Nanobody variants against a RelE/ParE family toxin

The target is a type II toxin-antitoxin system RelE/ParE family toxin from Bacillales: MNRSIIWLPTVRAKLIQFRSERFTPEETFDFISQVVLEVEDYLMNPIIGKTYMEEFGEYKGITRIVVKKFRIYFEQVDGVFTIVALLFPGEK

The starting binder is a 116-residue nanobody: QLQLVESGGGLVQAGGSMRLSCAASGTISNYIMGWHRQAPGKQRELVAKIGFGRTNYDDSVKGRFTISRDNTKNTVYLQMNSLKVEDTAVYYCAAMNVITGEWVYWGQGTQVTVSS

Backbone model:
């Protein structure tokens, strides 16, 4: 398989900032870790499921998927998927 | 804090097989787990890693080594087949914080020596 995933440092920094009033710090780590792992499973699948090209706003023209209500924006070049942005559930 | 303890290393003949184990002190299900190795005078290198069920291998070990995990036992394994003298190294178990992408917990290492 010639696929790989790169998470930009700014995206990783944003994930670290995720908080929910319903979660302890440990529950937050587990939840966000699972989001990351599910995004990777989705993009590393040779037959990628449904994706959408964003039509409006700051991320116009960038492809997105949705995982646990996070919008995950990525670019692909020659099997390398670069995660360039994400939005938290309900953000925006 | 996750503590990792490797076992299963030792002396083995070239062409032989060996299985390494890594016991974790807590839940590993949300970590990417990996085996690294360091031969004398060389830099530590990633050998294999495993996430939810997706594995990745260094080209030098593809088809010979298999990483697996048992989340109910908080244990990671490295099955090493068709061993070569070049596989001689100290093997380290490690856990990655998948949010930062950094290897954050390391075992003490176990020596694997492959003789001709």
């Amino acid at each position: 398989m010639n696929r790989s995933i790169i998470w930009l440092p700014t995206v990783r920094a944003k994930l670290i900032q995720f908080r929910s009033e319903r979660f302890t710090p440990e529950e937050t780590f587990d939840f966000i870790s699972q989001v990351v792992l599910e995004v990777e499973d989705y993009l590393m699948n040779p037959i990628i499921g449904k994706t959408y090209m964003e039509e409006f706003g700051e991320y116009k023209g960038i492809t997105r998927i949705v995982v646990k209500k996070f919008r995950i924006y990525f670019e692909q070049v020659d099997g390398v998927f670069t995660i360039v942005a994400l939005l938290f559930p309900g953000e925006k | 804090q996750l503590q990792l303890v490797e076992s299963g290393g030792g002396l083995v003949q070239a062409g032989g097989s060996m299985r390494l184990s890594c016991a974790a002190s807590g839940t590993i299900s949300n970590y990417i787990m990996g085996w690294h190795r360091q031969a004398p005078g060389k830099q530590r290198e990633l050998v294999a890693k495993i996430g939810f069920g997706r594995t990745n291998y260094d080209d030098s070990v593809k088809g010979r080594f298999t990483i697996s995990r048992d989340n109910t036992k908080n244990t990671v394994y490295l099955q090493m087949n068709s061993l070569k003298v070049e596989d001689t190294a100290v093997y380290y178990c490690a856990a990655m914080n998948v949010i930062t992408g950094e290897w954050v917990y390391w075992g003490q290492g176990t020596q694997v020596t492959v003789s001709s």

The site is largely helical. On the target, Leu15, Ile16, Phe29, Ile32, Val36 and Leu37 offer hydrophobic surface, while Glu26, Asp30, Glu40 and Asp41 carry negative charge. At the start, the binder's CDR1 lies against target Phe29, Asp30, Ser33 and Leu37, and its CDR2 reaches Gln34, Leu37, Asp41 and Met44. CDR3 covers much of the hydrophobic surface and hydrogen-bonds to target Arg12. Numbering is sequential along each chain and follows no antibody scheme. All structures and effects on binding here are computed, not measured in a laboratory.

1. Does binding get worse or better with Asn30Arg + Gly53Arg? Better, the prediction says. In CDR1, Asn30 hydrogen-bonds to target Asp30, whereas Arg30 forms salt bridges with both Glu26 and Asp30 and rests against Phe29. In CDR2, Gly53 has no lasting contact, whereas Arg53 pairs with target Asp41. Both mutations bring positive charge to acidic residues, though we cannot divide the credit. This mutant becomes the working design.

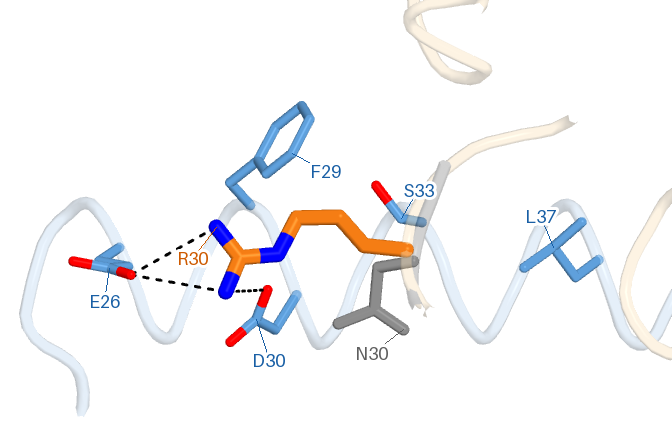
Asn30Arg beside target Glu26, Phe29 and Asp30, with the old side chain gray, the new one orange and target residues blue. In every panel, a dashed line is a polar contact in that particular model; the discussion ignores those that don't recur across predictions.

2. Would Ile99Asp bind more weakly than the working design, or more strongly? Far more weakly, by prediction. Ile99 in CDR3 nestles among target Leu15, Ile16, Phe29 and Ile32, and makes a backbone hydrogen bond with Arg12. With aspartate the binder cannot be placed reliably, probably because burying a charge among those greasy side chains is costly. Ile99 stays.

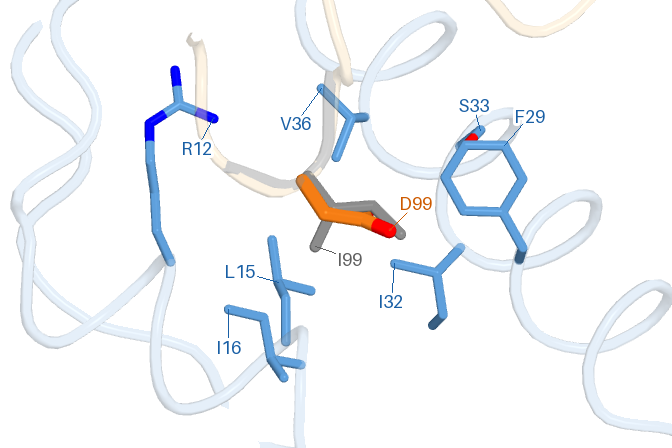
Ile99Asp laid onto the earlier design's pose, among target Leu15, Ile16, Phe29 and Ile32.

3. Where does Val98Met belong: stronger binder, weaker binder or no change? Weaker binder, as modelled. Val98 in CDR3 fits against target Ser33 and Val36 and has its own backbone hydrogen bond with Arg12. Methionine touches Phe29 and Val36, but that bond is gone and the binder sits differently. The longer side chain may not fit the original arrangement, so we keep valine.

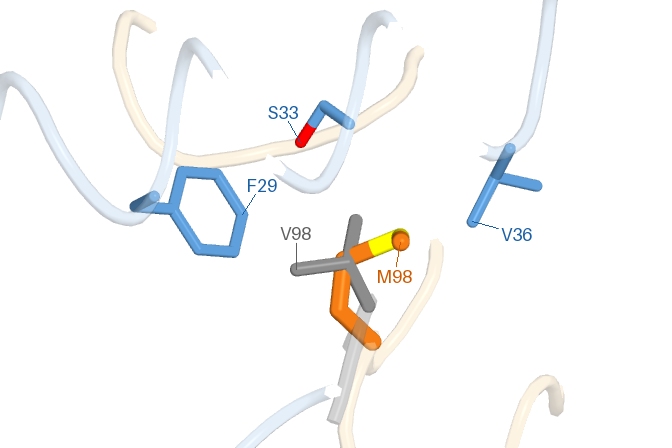
Val98Met near target Phe29, Ser33 and Val36, with the old binder laid onto the new pose.

4. With Ile32Pro + Thr100Val, is binding tightened or loosened? Loosened, going by the prediction. The binder's Ile32, in CDR1, leans on target Leu37, a contact that proline gives up. Position 100 in CDR3 only grazes target Arg12 and Ile16 with either residue. Lost packing or a constrained backbone makes proline the likelier culprit, but the pair cannot establish that. Neither mutation is kept.

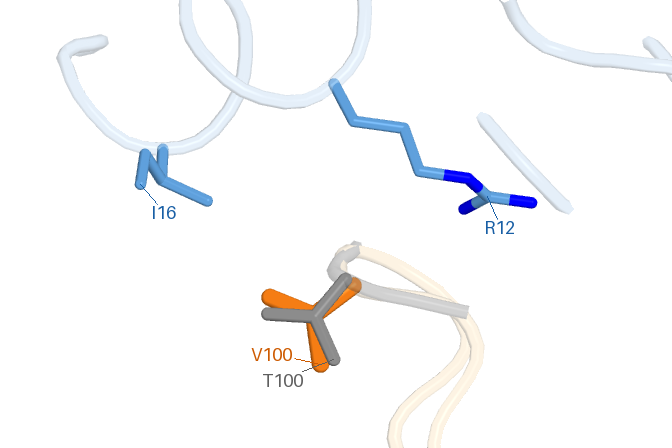
Thr100Val beside target Arg12 and Ile16.

5. What is the likely effect of Ser29Asp? A predicted loss in binding. Serine and aspartate at this CDR1 position both just brush target Leu37, so the contacts do not explain the result. Extra negative charge may be unwelcome near an acidic site. Ser29 stays.

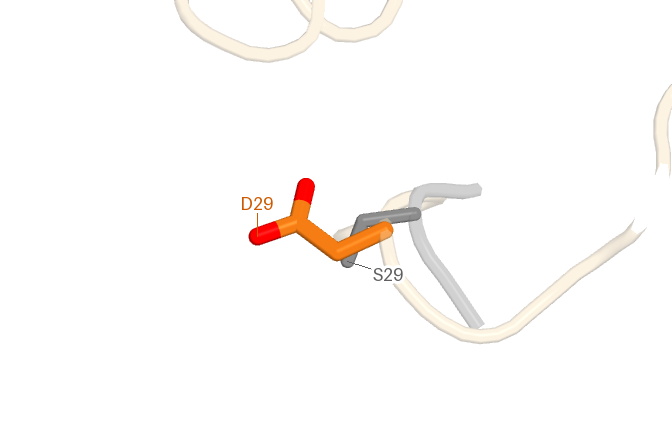
Ser29Asp, with no target residue close enough to be drawn.

6. Can you tell whether Ser29Lys + Arg53Tyr makes binding worse or better? Worse, as computed. Lys29 remains at the fringe of target Leu37, like serine. Tyr53 hardly reaches target Asp41, where arginine makes a salt bridge. Losing that charge pair is a plausible cause, although lysine may contribute. The working design is unchanged.

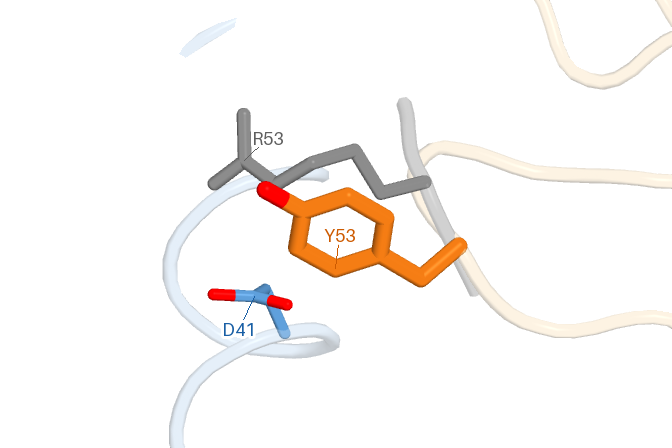
Arg53Tyr beside target Asp41.

7. Would Arg30Glu give weaker or stronger binding? Much weaker, the prediction says. The binder's Arg30 bridges target Glu26 and Asp30 and lies against Phe29, while the glutamate mutant finds no dependable binding arrangement. Reversing the charge presumably turns attraction to those carboxylates into repulsion. We keep Arg30.

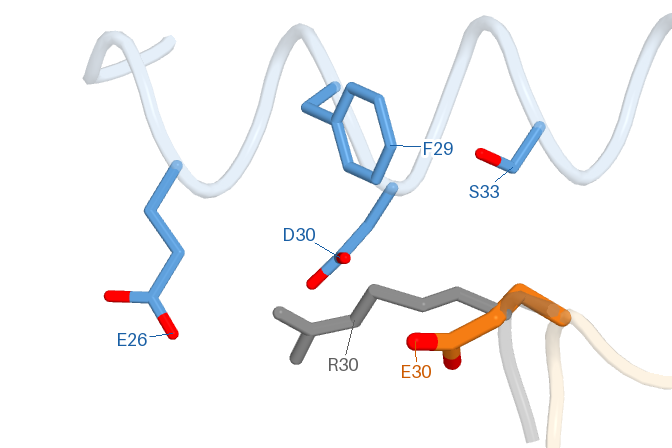
Arg30Glu near target Glu26, Phe29, Asp30 and Ser33.

8. How would you sort Phe52Gly: stronger, weaker or unchanged? A stronger binder, by prediction. Phe52 in CDR2 packs against target Gln34 and Leu37 in the starting design, but in the working design it only skims Leu37 and Asp41, as does glycine. The gain appears next door, where the binder's Arg53 acquires a backbone hydrogen bond with Asp41. Glycine's small size or flexibility may let the loop settle better. Gly52 joins the working design.

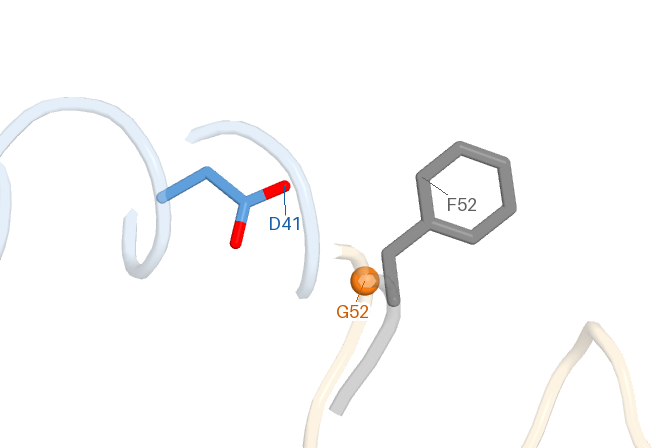
Phe52Gly beside target Asp41.

9. Does Tyr31Trp tighten binding or loosen it? It loosens the modelled binding. Either ring at this CDR1 position rests on target Phe29. With tryptophan, however, the binder's Arg30 and Asn97 lose their contacts with Phe29, and Arg30 loses its salt bridge to Asp30. New packing between Arg53 and target Asp41 apparently does not compensate. The larger ring may displace its neighbours, and Tyr31 stays.

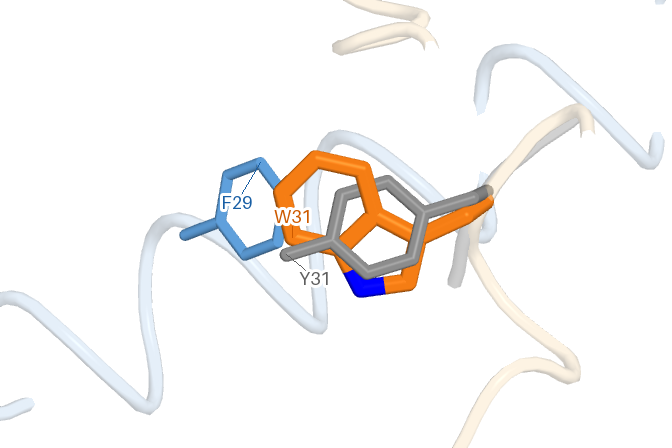
Tyr31Trp beside target Phe29.

10. What should we expect from Ser29Thr + Ile99Trp? A large loss in predicted binding. Ser29 scarcely meets target Gln34 and Leu37, whereas Ile99 sits in the hydrophobic cluster around Leu15 and Phe29. The mutant has no trustworthy placement on the target. Tryptophan may be too bulky for that cluster despite being hydrophobic, though its effect is not separated from threonine's. Both are dropped.

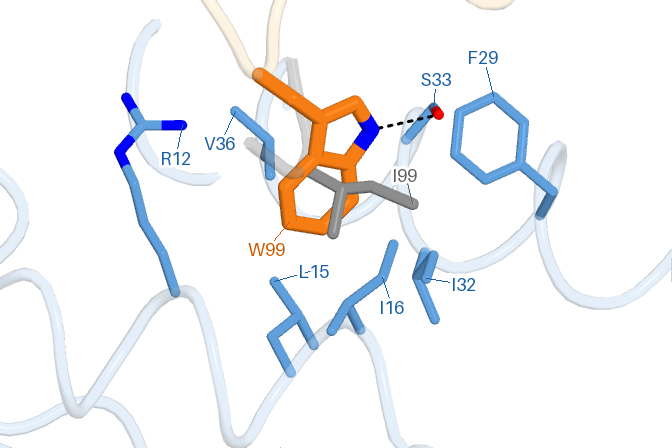
Ile99Trp among target Leu15, Ile16, Phe29 and Ile32.

11. Is binding worse or better with Tyr31Val + Gly52Asp? Far worse, as computed. In the working design Tyr31 contacts target Phe29, and Gly52 lies near Leu37 and Asp41. The mutant's position is too uncertain for us to read its contacts. Valine may fall short of Phe29, aspartate may repel Asp41, or both. Neither is carried forward.

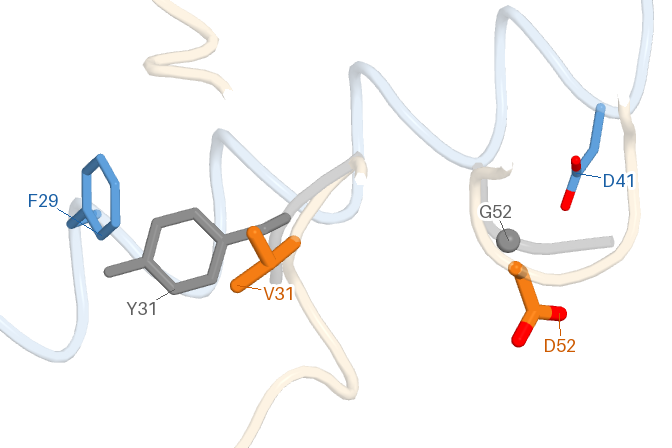
Tyr31Val + Gly52Asp laid onto the earlier design's pose, near target Phe29 and Asp41.

12. Would Tyr31Ser + Thr100Ile bind more weakly or more strongly? Far more weakly, according to the prediction. Ser31 gives up target Phe29 and merely brushes Leu37, while Ile100 stays as peripheral as threonine. The binder's Arg30 gains a hydrogen bond to Gln34 but leaves Phe29, and Ile99 loses Leu15 and Ile16. This suggests that the tyrosine ring helps seat both loops, although Ile100 could also disturb its neighbour. We keep neither.

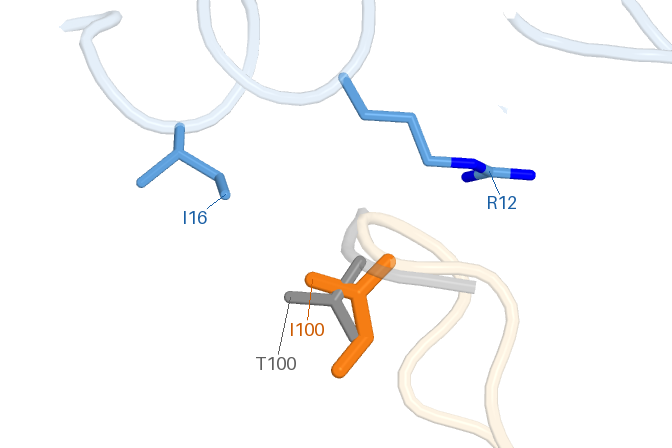
Thr100Ile beside target Arg12 and Ile16.

13. Which bin takes Val98Asp: stronger, weaker or no change? A much weaker binder, as modelled. Valine lies against target Ser33 and Val36, and with aspartate no convincing complex emerges. Although the target's positive Arg12 is nearby, its bond is to this residue's backbone. The side chain itself seems to need a compact, nonpolar shape, which also fits the methionine result. Val98 stays.

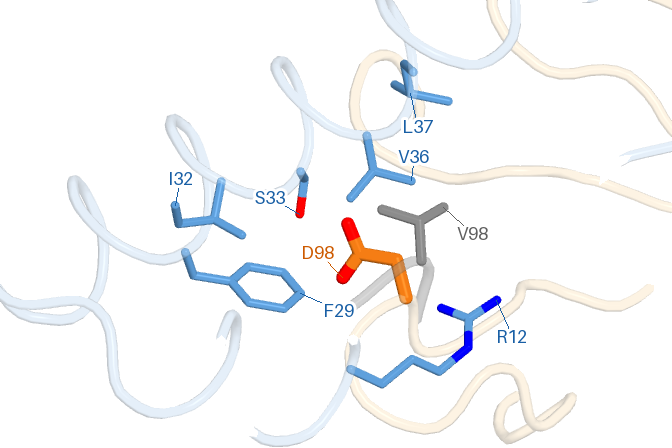
Val98Asp laid onto the earlier design's pose, near target Arg12, Ser33 and Val36.

14. With Asn56Gly, is binding tightened or loosened? Tightened, by the look of the prediction. Asn56 in CDR2 only grazes target Arg3 and Met44, and glycine makes no persistent contact. Elsewhere in the loop, Arg53 now packs against target Asp41, while Arg54 packs against Glu40 and recovers the salt bridge to Asp41 seen in the starting design. Added backbone freedom probably helps position the arginines. Gly56 enters the working design.

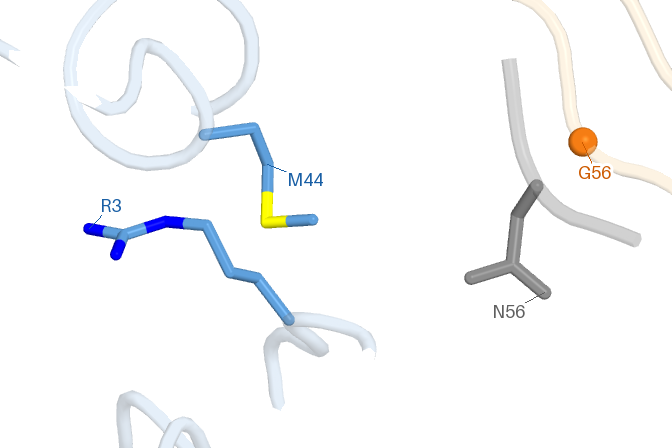
Asn56Gly near target Arg3 and Met44.

15. What is Gly52Val likely to do? It sharply reduces predicted binding. Valine packs against target Leu37 and Asp41, which glycine hardly touches, and the binder's Arg53 trades its backbone hydrogen bond with Asp41 for a salt bridge. Yet Arg54 loses its packing against target Glu40, and Arg30 its bridge to Glu26. A branched side chain here seems to buy local contact at the expense of the wider fit. Gly52 stays.

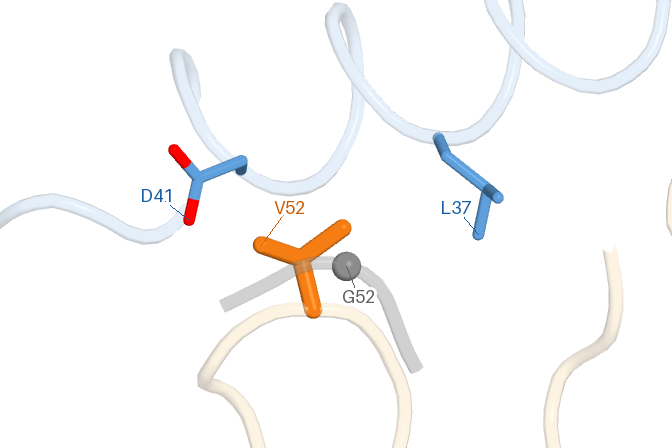
Gly52Val beside target Leu37 and Asp41.

16. Does Tyr31Ile + Ile32Ser make binding worse or better? Far worse, the computation says. The binder's Tyr31 and Ile32 rest on target Phe29 and Leu37 respectively, and the mutant cannot be positioned with any certainty. Removing the ring and shrinking its neighbour to a polar residue probably strips CDR1 of its hydrophobic footing, though we cannot apportion the loss. Neither mutation is kept.

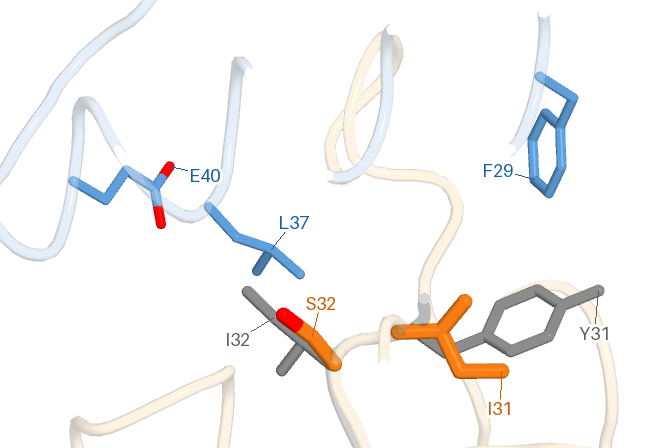
Tyr31Ile + Ile32Ser laid onto the earlier design's pose, near target Phe29, Leu37 and Glu40.

The best design of the series carries Asn30Arg + Phe52Gly + Gly53Arg + Asn56Gly. It is predicted to bind far better than the start, with a confidently modelled interface: QLQLVESGGGLVQAGGSMRLSCAASGTISRYIMGWHRQAPGKQRELVAKIGGRRTGYDDSVKGRFTISRDNTKNTVYLQMNSLKVEDTAVYYCAAMNVITGEWVYWGQGTQVTVSS

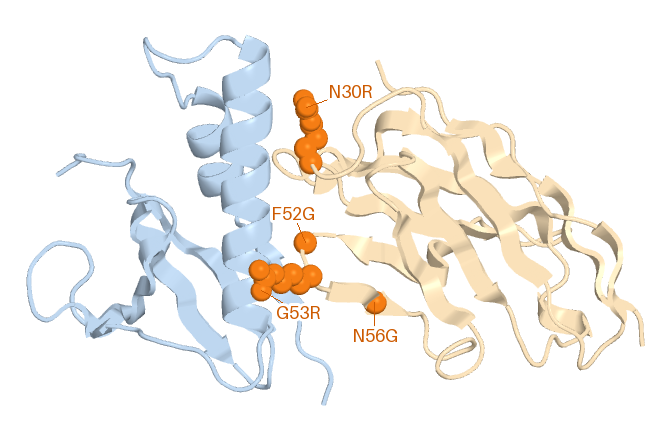
The whole final complex, with the target pale blue, the binder pale orange and side chains that differ from the start as orange spheres.

So what does this target want from a binder? The predictions favor closely fitted hydrophobic residues in CDR3: Val98 against target Ser33 and Val36, and Ile99 among Leu15, Ile16, Phe29 and Ile32, with both backbones bonded to Arg12. In CDR1 they favor Tyr31 on target Phe29, which the binder's Asn97 also contacts, and Ile32 on target Leu37, though the case for Ile32 rests on paired mutations.

For the acidic residues, the predictions favor long, positive side chains: Arg30 at target Glu26 and Asp30, Arg53 at Asp41, and Arg54 at Glu40 and Asp41. Glycines at binder positions 52 and 56 appear to help indirectly, by letting the CDR2 arginines settle. The same predictions argue against acidic residues at binder positions 29, 30, 98 and 99, extra bulk at 31, 52, 98 and probably 99, and, less certainly, removing the ring at 31. A new contact is best judged by what happens to the rest of the interface.